User: The target is the flagellar secretion chaperone FliS from an unclassified Candidatus Riflebacteria: MNNPYNQKAAYRKTQVETASPEALILMLYDGALRFIGQAEIAFEEKNIEQISNLLLRIQAIFAELMTALDKEKGGEIAVNLERLYVFFLEKLGDANIKKDVAPLLEIKPLIQNLRNTWEMAMQRHQNSAPAAPPRPRLNVAV

The starting minibinder is: MSVEEEQQEILRRFREKAKKYGAEEEYEKVEEEYKEYKAEGASPEFILALFMIFAVFLSLVAKNQ

Computed backbone of the complex, before any changes:
Amino acid sequence: MNNPYNQKAAYRKTQVETASPEALILMLYDGALRFIGQAEIAFEEKNIEQISNLLLRIQAIFAELMTALDKEKGGEIAVNLERLYVFFLEKLGDANIKKDVAPLLEIKPLIQNLRNTWEMAMQRHQNSAPAAPPRPRLNVAV
Amino acid sequence: MSVEEEQQEILRRFREKAKKYGAEEEYEKVEEEYKEYKAEGASPEFILALFMIFAVFLSLVAKNQ
Repeated sequence: MNNPYNQKAAYRKTQVETASPEALILMLYDGALRFIGQAEIAFEEKNIEQISNLLLRIQAIFAELMTALDKEKGGEIAVNLERLYVFFLEKLGDANIKKDVAPLLEIKPLIQNLRNTWEMAMQRHQNSAPAAPPRPRLNVAV
Repeated sequence: MSVEEEQQEILRRFREKAKKYGAEEEYEKVEEEYKEYKAEGASPEFILALFMIFAVFLSLVAKNQ
């Protein structure tokens, strides 16, 4: 139920009006990329507390995205995203434990690519008409 | 089969799907990125992540057809 104070604050400052679920995912990816940029600066400054704080925030974004996956309805999409998020979470943990920017720099272009790929896929369709593809025998454990 | 042979097989399947869904231009970009990253010595895990991103793209495009 809308609270008048919350409604008035939303009118003044809202940047999100009625975002689709796909647009909300893009906003989360953009948020992660923004925190990555800030973390790169924190690494340059050797600000250990800020490095840890920012890397944990980035991990929280991907953990949230991972818990939101619907593996039953998402099929191959959900499986591939889960593996990607696990890979990112592992690299973020490495960067934080070692206080080493290299794992962060490694995954940054992948996260950017994922964000751009998601955006491009949504631009190609605005109508619902899908049939789920068959699951290919893609062996990701290779 | 070597890691590179498996990577080439995955790319072949991607090309077929991309052609089916009208996404050949996007496939060509992924193939170029793969060649560049492989030349830079990217790990098999990094290459797999790149491929999983494209697999997500293809699945999203297919879902809306």

Where do they meet?

Expert: The binder's third helix lies against target helices spanning roughly residues 76 to 128, while its first two helices and the loop between them reach the target's R124. All structures and outcomes here are computed predictions, untested by experiment.

User: What does the substitution E6Q do?

Expert: E6, in the binder's first helix, has no lasting contact with FliS. The candidate scores level with the start, which remains the working design. Glutamine makes no steady contact either, so this charge seems unimportant.

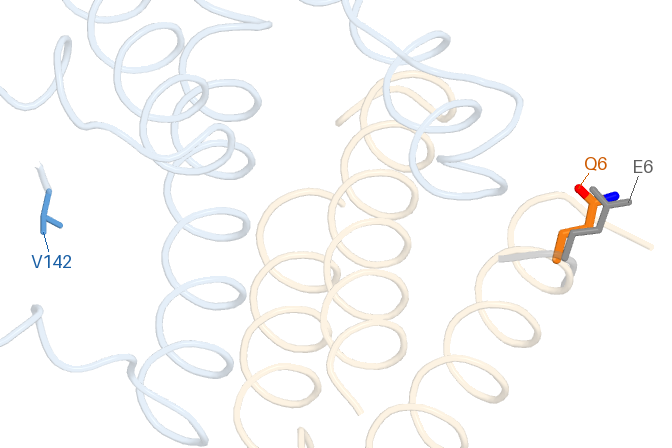
E6Q near the target's V142, with the old side chain gray, the new one orange and target residues blue. The close-ups each come from a single predicted structure, whose polar contacts are dashed; the text counts only contacts that most of the models share.

User: And A49D?

Expert: A49, in the third helix, rests against the target's F87 and L110. The modelled interaction gets much weaker, and the binder has no reliable placement. A carboxylate probably costs too much to bury between hydrophobic side chains.

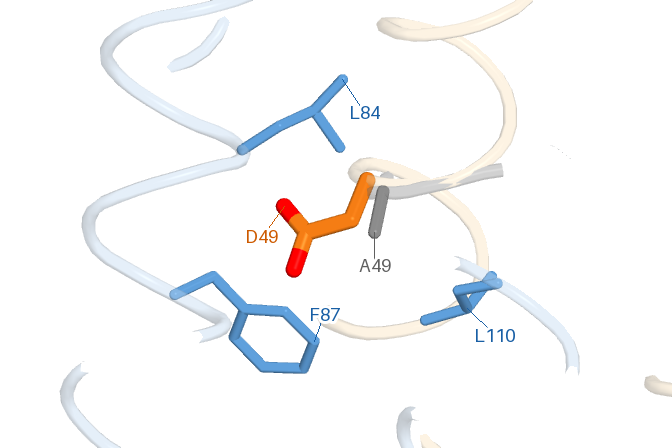
A49D laid onto the earlier pose, with the target's L84, F87 and L110.

User: What about V61M?

Expert: V61, late in the third helix, only grazes the target's R124. The score is essentially unchanged, so valine stays. Methionine does lie against R124, but that apparently adds little.

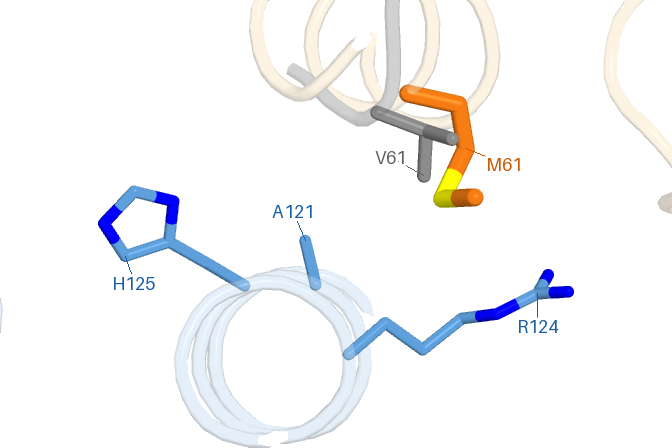
V61M beside the target's A121, R124 and H125.

User: How does A49R fare?

Expert: This again replaces the alanine facing the target's F87 and L110. The candidate is less likely to bind, by the model, and its position is uncertain. With both charges disfavored, the spot likely needs something small and nonpolar.

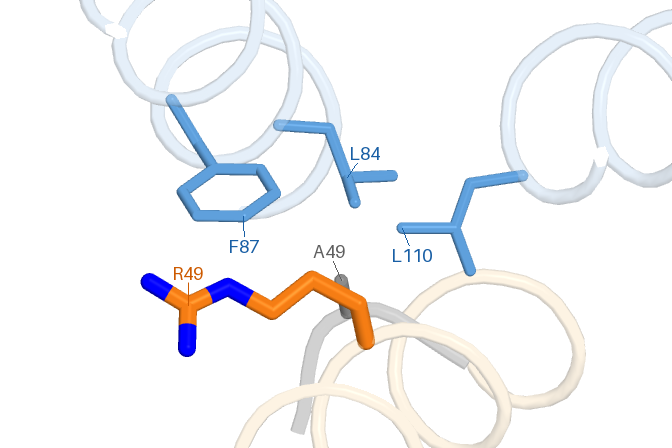
A49R with the target's L84, F87 and L110.

User: What happens with L48K?

Expert: L48, in the third helix, touches V140 in the target's tail. The modelled interaction gets much stronger, and this becomes the working design. Lysine has no steady partner, but the binder's E45 now meets the target's F87. A polar residue may suit this edge better, though the contacts hardly explain so large a gain.

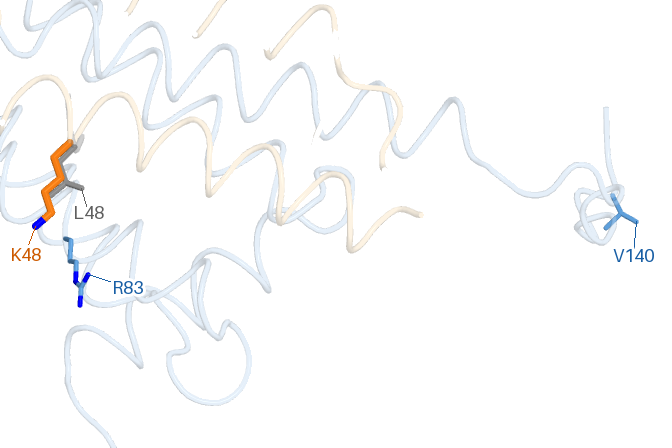
L48K with the target's R83 and V140.

User: And I53V?

Expert: I53, midway along the third helix, nestles among the target's L84, L110, N113, L114 and T117. The candidate scores below the working design. Valine loses L110 and T117, probably because it is one carbon shorter. The binder's G22 and N64 also lose hydrogen bonds, and its A49 leaves the target's L110.

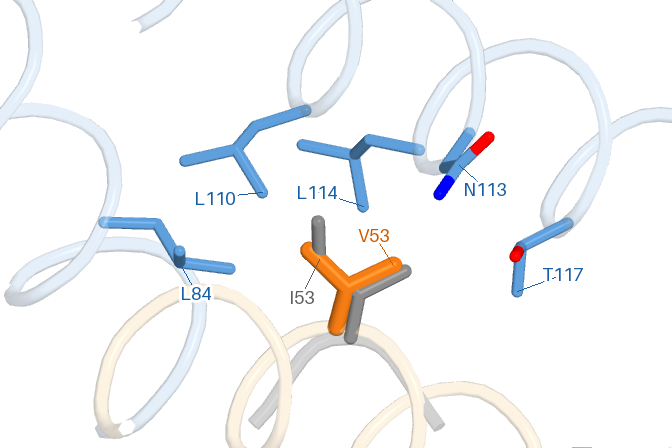
I53V among the target's L84, L110, N113, L114 and T117.

User: What about I53L?

Expert: Isoleucine, with those same five neighbors, gives way to its isomer. This is predicted to destabilize the complex. Leucine misses the target's L84 and T117, and the same contacts vanish elsewhere, although the binder's K17 gains a salt bridge to the target's E76. Shape seems to matter as well as size.

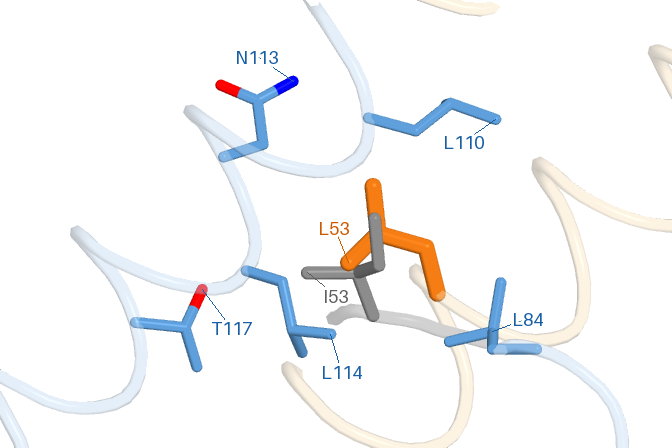
I53L among the target's L84, L110, N113, L114 and T117.

User: What does E45F do?

Expert: E45, near the start of the third helix, leans on the target's F87. The candidate is far less likely to bind, by the model, and finds no dependable pose. Two aromatic rings might seem compatible, but this edge may need a flexible, polar residue.

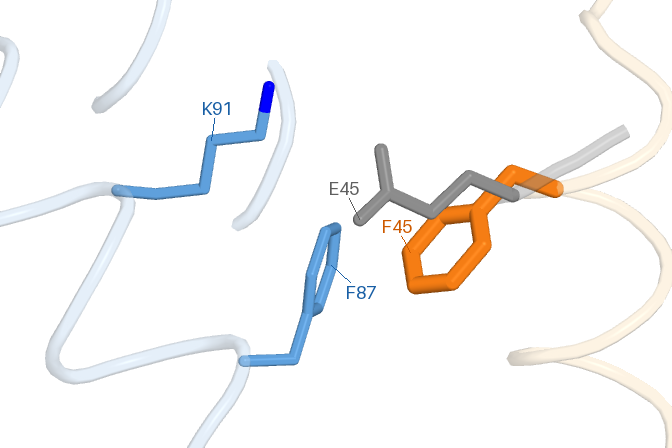
E45F with the target's F87 and K91.

User: And S59P?

Expert: S59, in the third helix, sits against the target's I77. The modelled interaction weakens sharply. Proline still touches I77, but the binder shifts and its N64 trades the target's H125 for R124. Lacking a backbone amide hydrogen, proline probably distorts the helix.

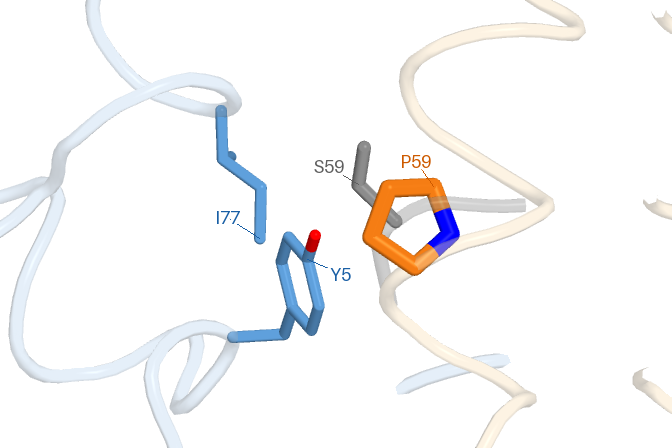
S59P with the old binder laid onto the new pose, beside the target's Y5 and I77.

User: How about V61D?

Expert: In the working design, V61 rests against the target's R124. The candidate scores far lower. Aspartate forms a salt bridge with R124, but the binder's E45 loses the target's F87, and its N64 loses the hydrogen bond to H125. Since methionine is tolerated, the likely trouble is aspartate's charge or its poor fit to helices.

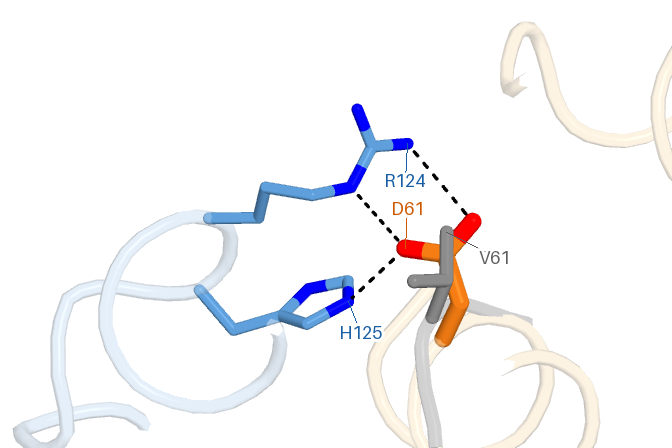
V61D with the target's R124 and H125.

User: What comes of E33N?

Expert: E33, in the second helix, hydrogen-bonds to the target's N113. The substitution is predicted to stabilize the complex and joins L48K in the working design. Asparagine only brushes N113, and the pose shifts. The binder may settle better without that charge, but the contacts give no clear reason.

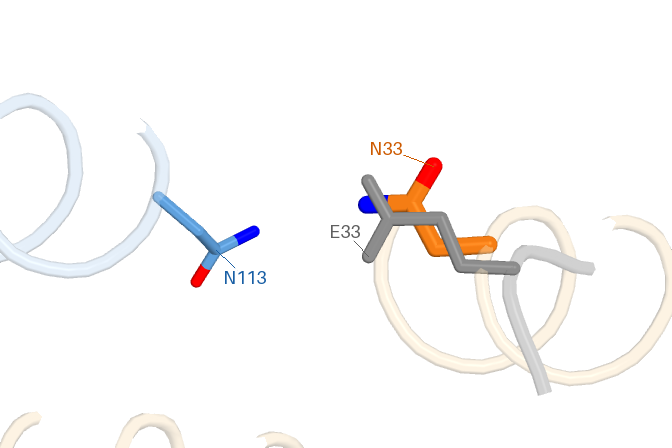
E33N beside the target's N113.

User: And L50A?

Expert: L50, in the third helix, presses on the target's L110. By the model, binding becomes much less likely. Alanine scarcely reaches L110, the binder moves, and its F57 loses the target's A121. Leucine's bulk probably helps seat the helix.

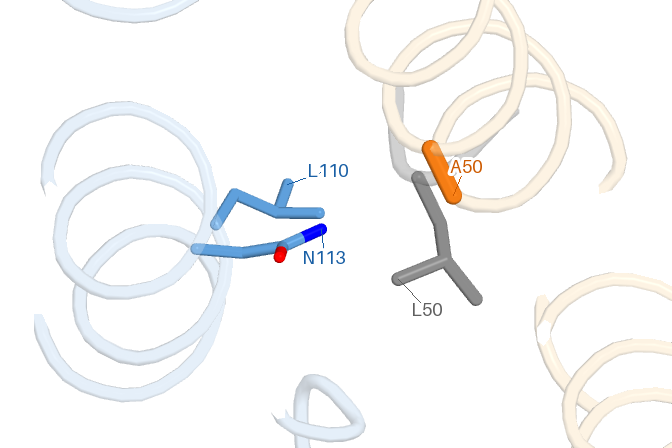
L50A with the target's L110 and N113.

User: What about G22T?

Expert: G22, in the loop after the first helix, hydrogen-bonds through its backbone to the target's R124. The candidate falls far below the working design, with no trustworthy placement. The turn may require backbone angles that glycine adopts easily and branched threonine resists.

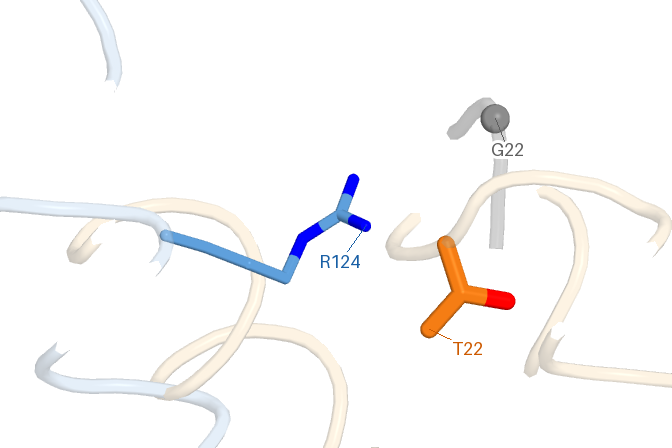
G22T laid onto the earlier pose, beside the target's R124.

User: How does I53Y fare?

Expert: Here a ring replaces the isoleucine that spans the target's L84, L110, N113, L114 and T117. The modelled interaction gets weaker. Tyrosine hydrogen-bonds to T117 but loses L84 and L110. The pose shifts, and despite new salt bridges, the binder's Y21 and G22 release the target's R124. Like valine and leucine, tyrosine seems to match this pocket less well.

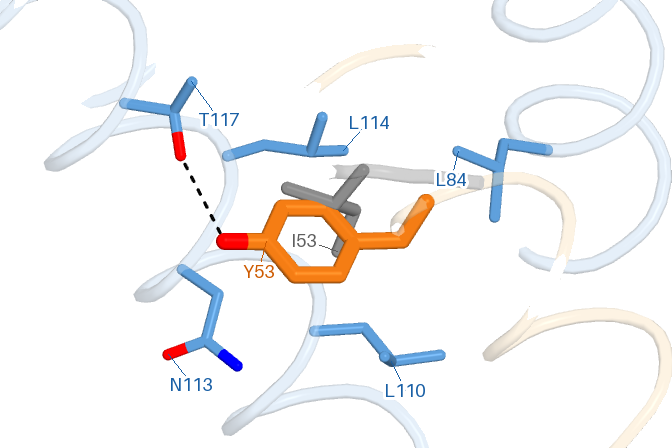
I53Y among the target's L84, L110, N113, L114 and T117.

User: And V56A?

Expert: V56, in the third helix, contacts the target's L81. The change is predicted to destabilize the complex greatly. Alanine only skims the target's I77, N80 and L81, and as the binder shifts, its L50 loses the target's L110. Removing two methyl groups likely leaves a gap.

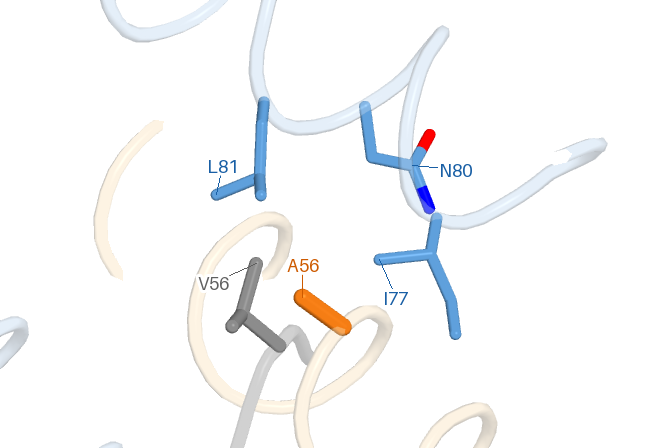
V56A with the target's I77, N80 and L81.

User: What does M52I do?

Expert: M52, in the third helix, lies against the target's R83 and L84. The candidate scores above the working design and takes its place. Isoleucine keeps both contacts and adds the target's N80, so its compact, branched shape probably fits more snugly. The gain comes even though the binder's K48 now approaches the target's similarly charged R83.

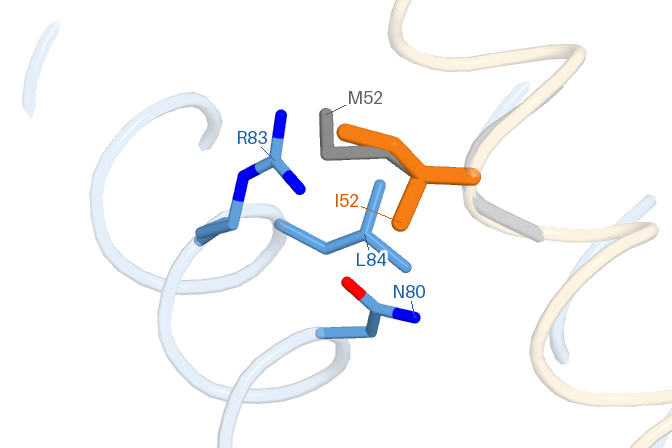
M52I with the target's N80, R83 and L84.

User: And V30L?

Expert: V30, in the second helix, has no persistent target contact. The modelled interaction stays about as strong, so valine is kept. Leucine finds no partner either, which probably explains the indifference, though the binder's E45 comes near the target's E106, a like charge.

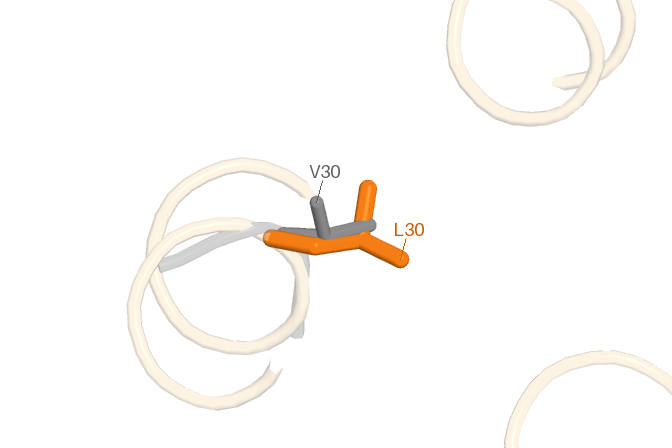
V30L, with no target residue close enough to be drawn.

User: Which design is best overall?

Expert: The one carrying L48K, E33N and M52I, which scores far above the start and has a confidently predicted interface: MSVEEEQQEILRRFREKAKKYGAEEEYEKVEENYKEYKAEGASPEFIKALFIIFAVFLSLVAKNQ

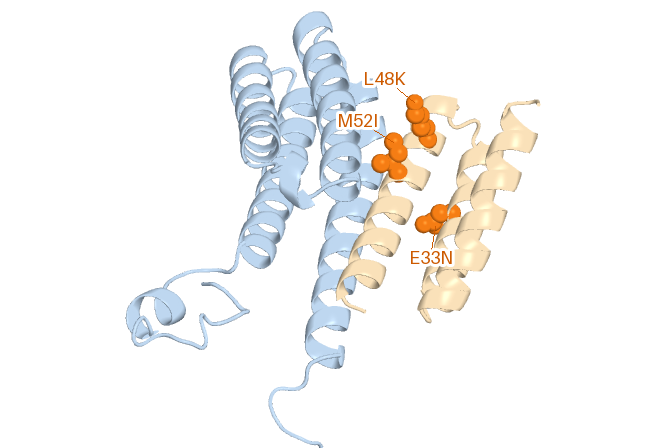
The whole final complex, with the target pale blue, the binder pale orange and the side chains that differ from the start as orange spheres.

User: So what does this target want from a binder?

Expert: The predictions favor an unbroken helix with a closely fitted hydrophobic face. On the binder, that means small A49 against the target's F87 and L110, bulkier L50 on L110, I52 over N80, R83 and L84, and V56 on L81. Position 53 prefers isoleucine, which spans the target's L84, L110, N113, L114 and T117. The binder's F46, F57, L60 and N64 extend the interface, though no candidate tests them.

Around that face, the model favors lysine over leucine at binder position 48, glutamate over phenylalanine at 45, asparagine over glutamate at 33, and glycine in the loop at 22, which joins Y21 and E26 in holding the target's R124. It disfavors charge at 49, alanine at 50 or 56, proline at 59 and aspartate at 61. A new salt bridge or hydrogen bond is not expected to help binding if it disturbs the surrounding fit.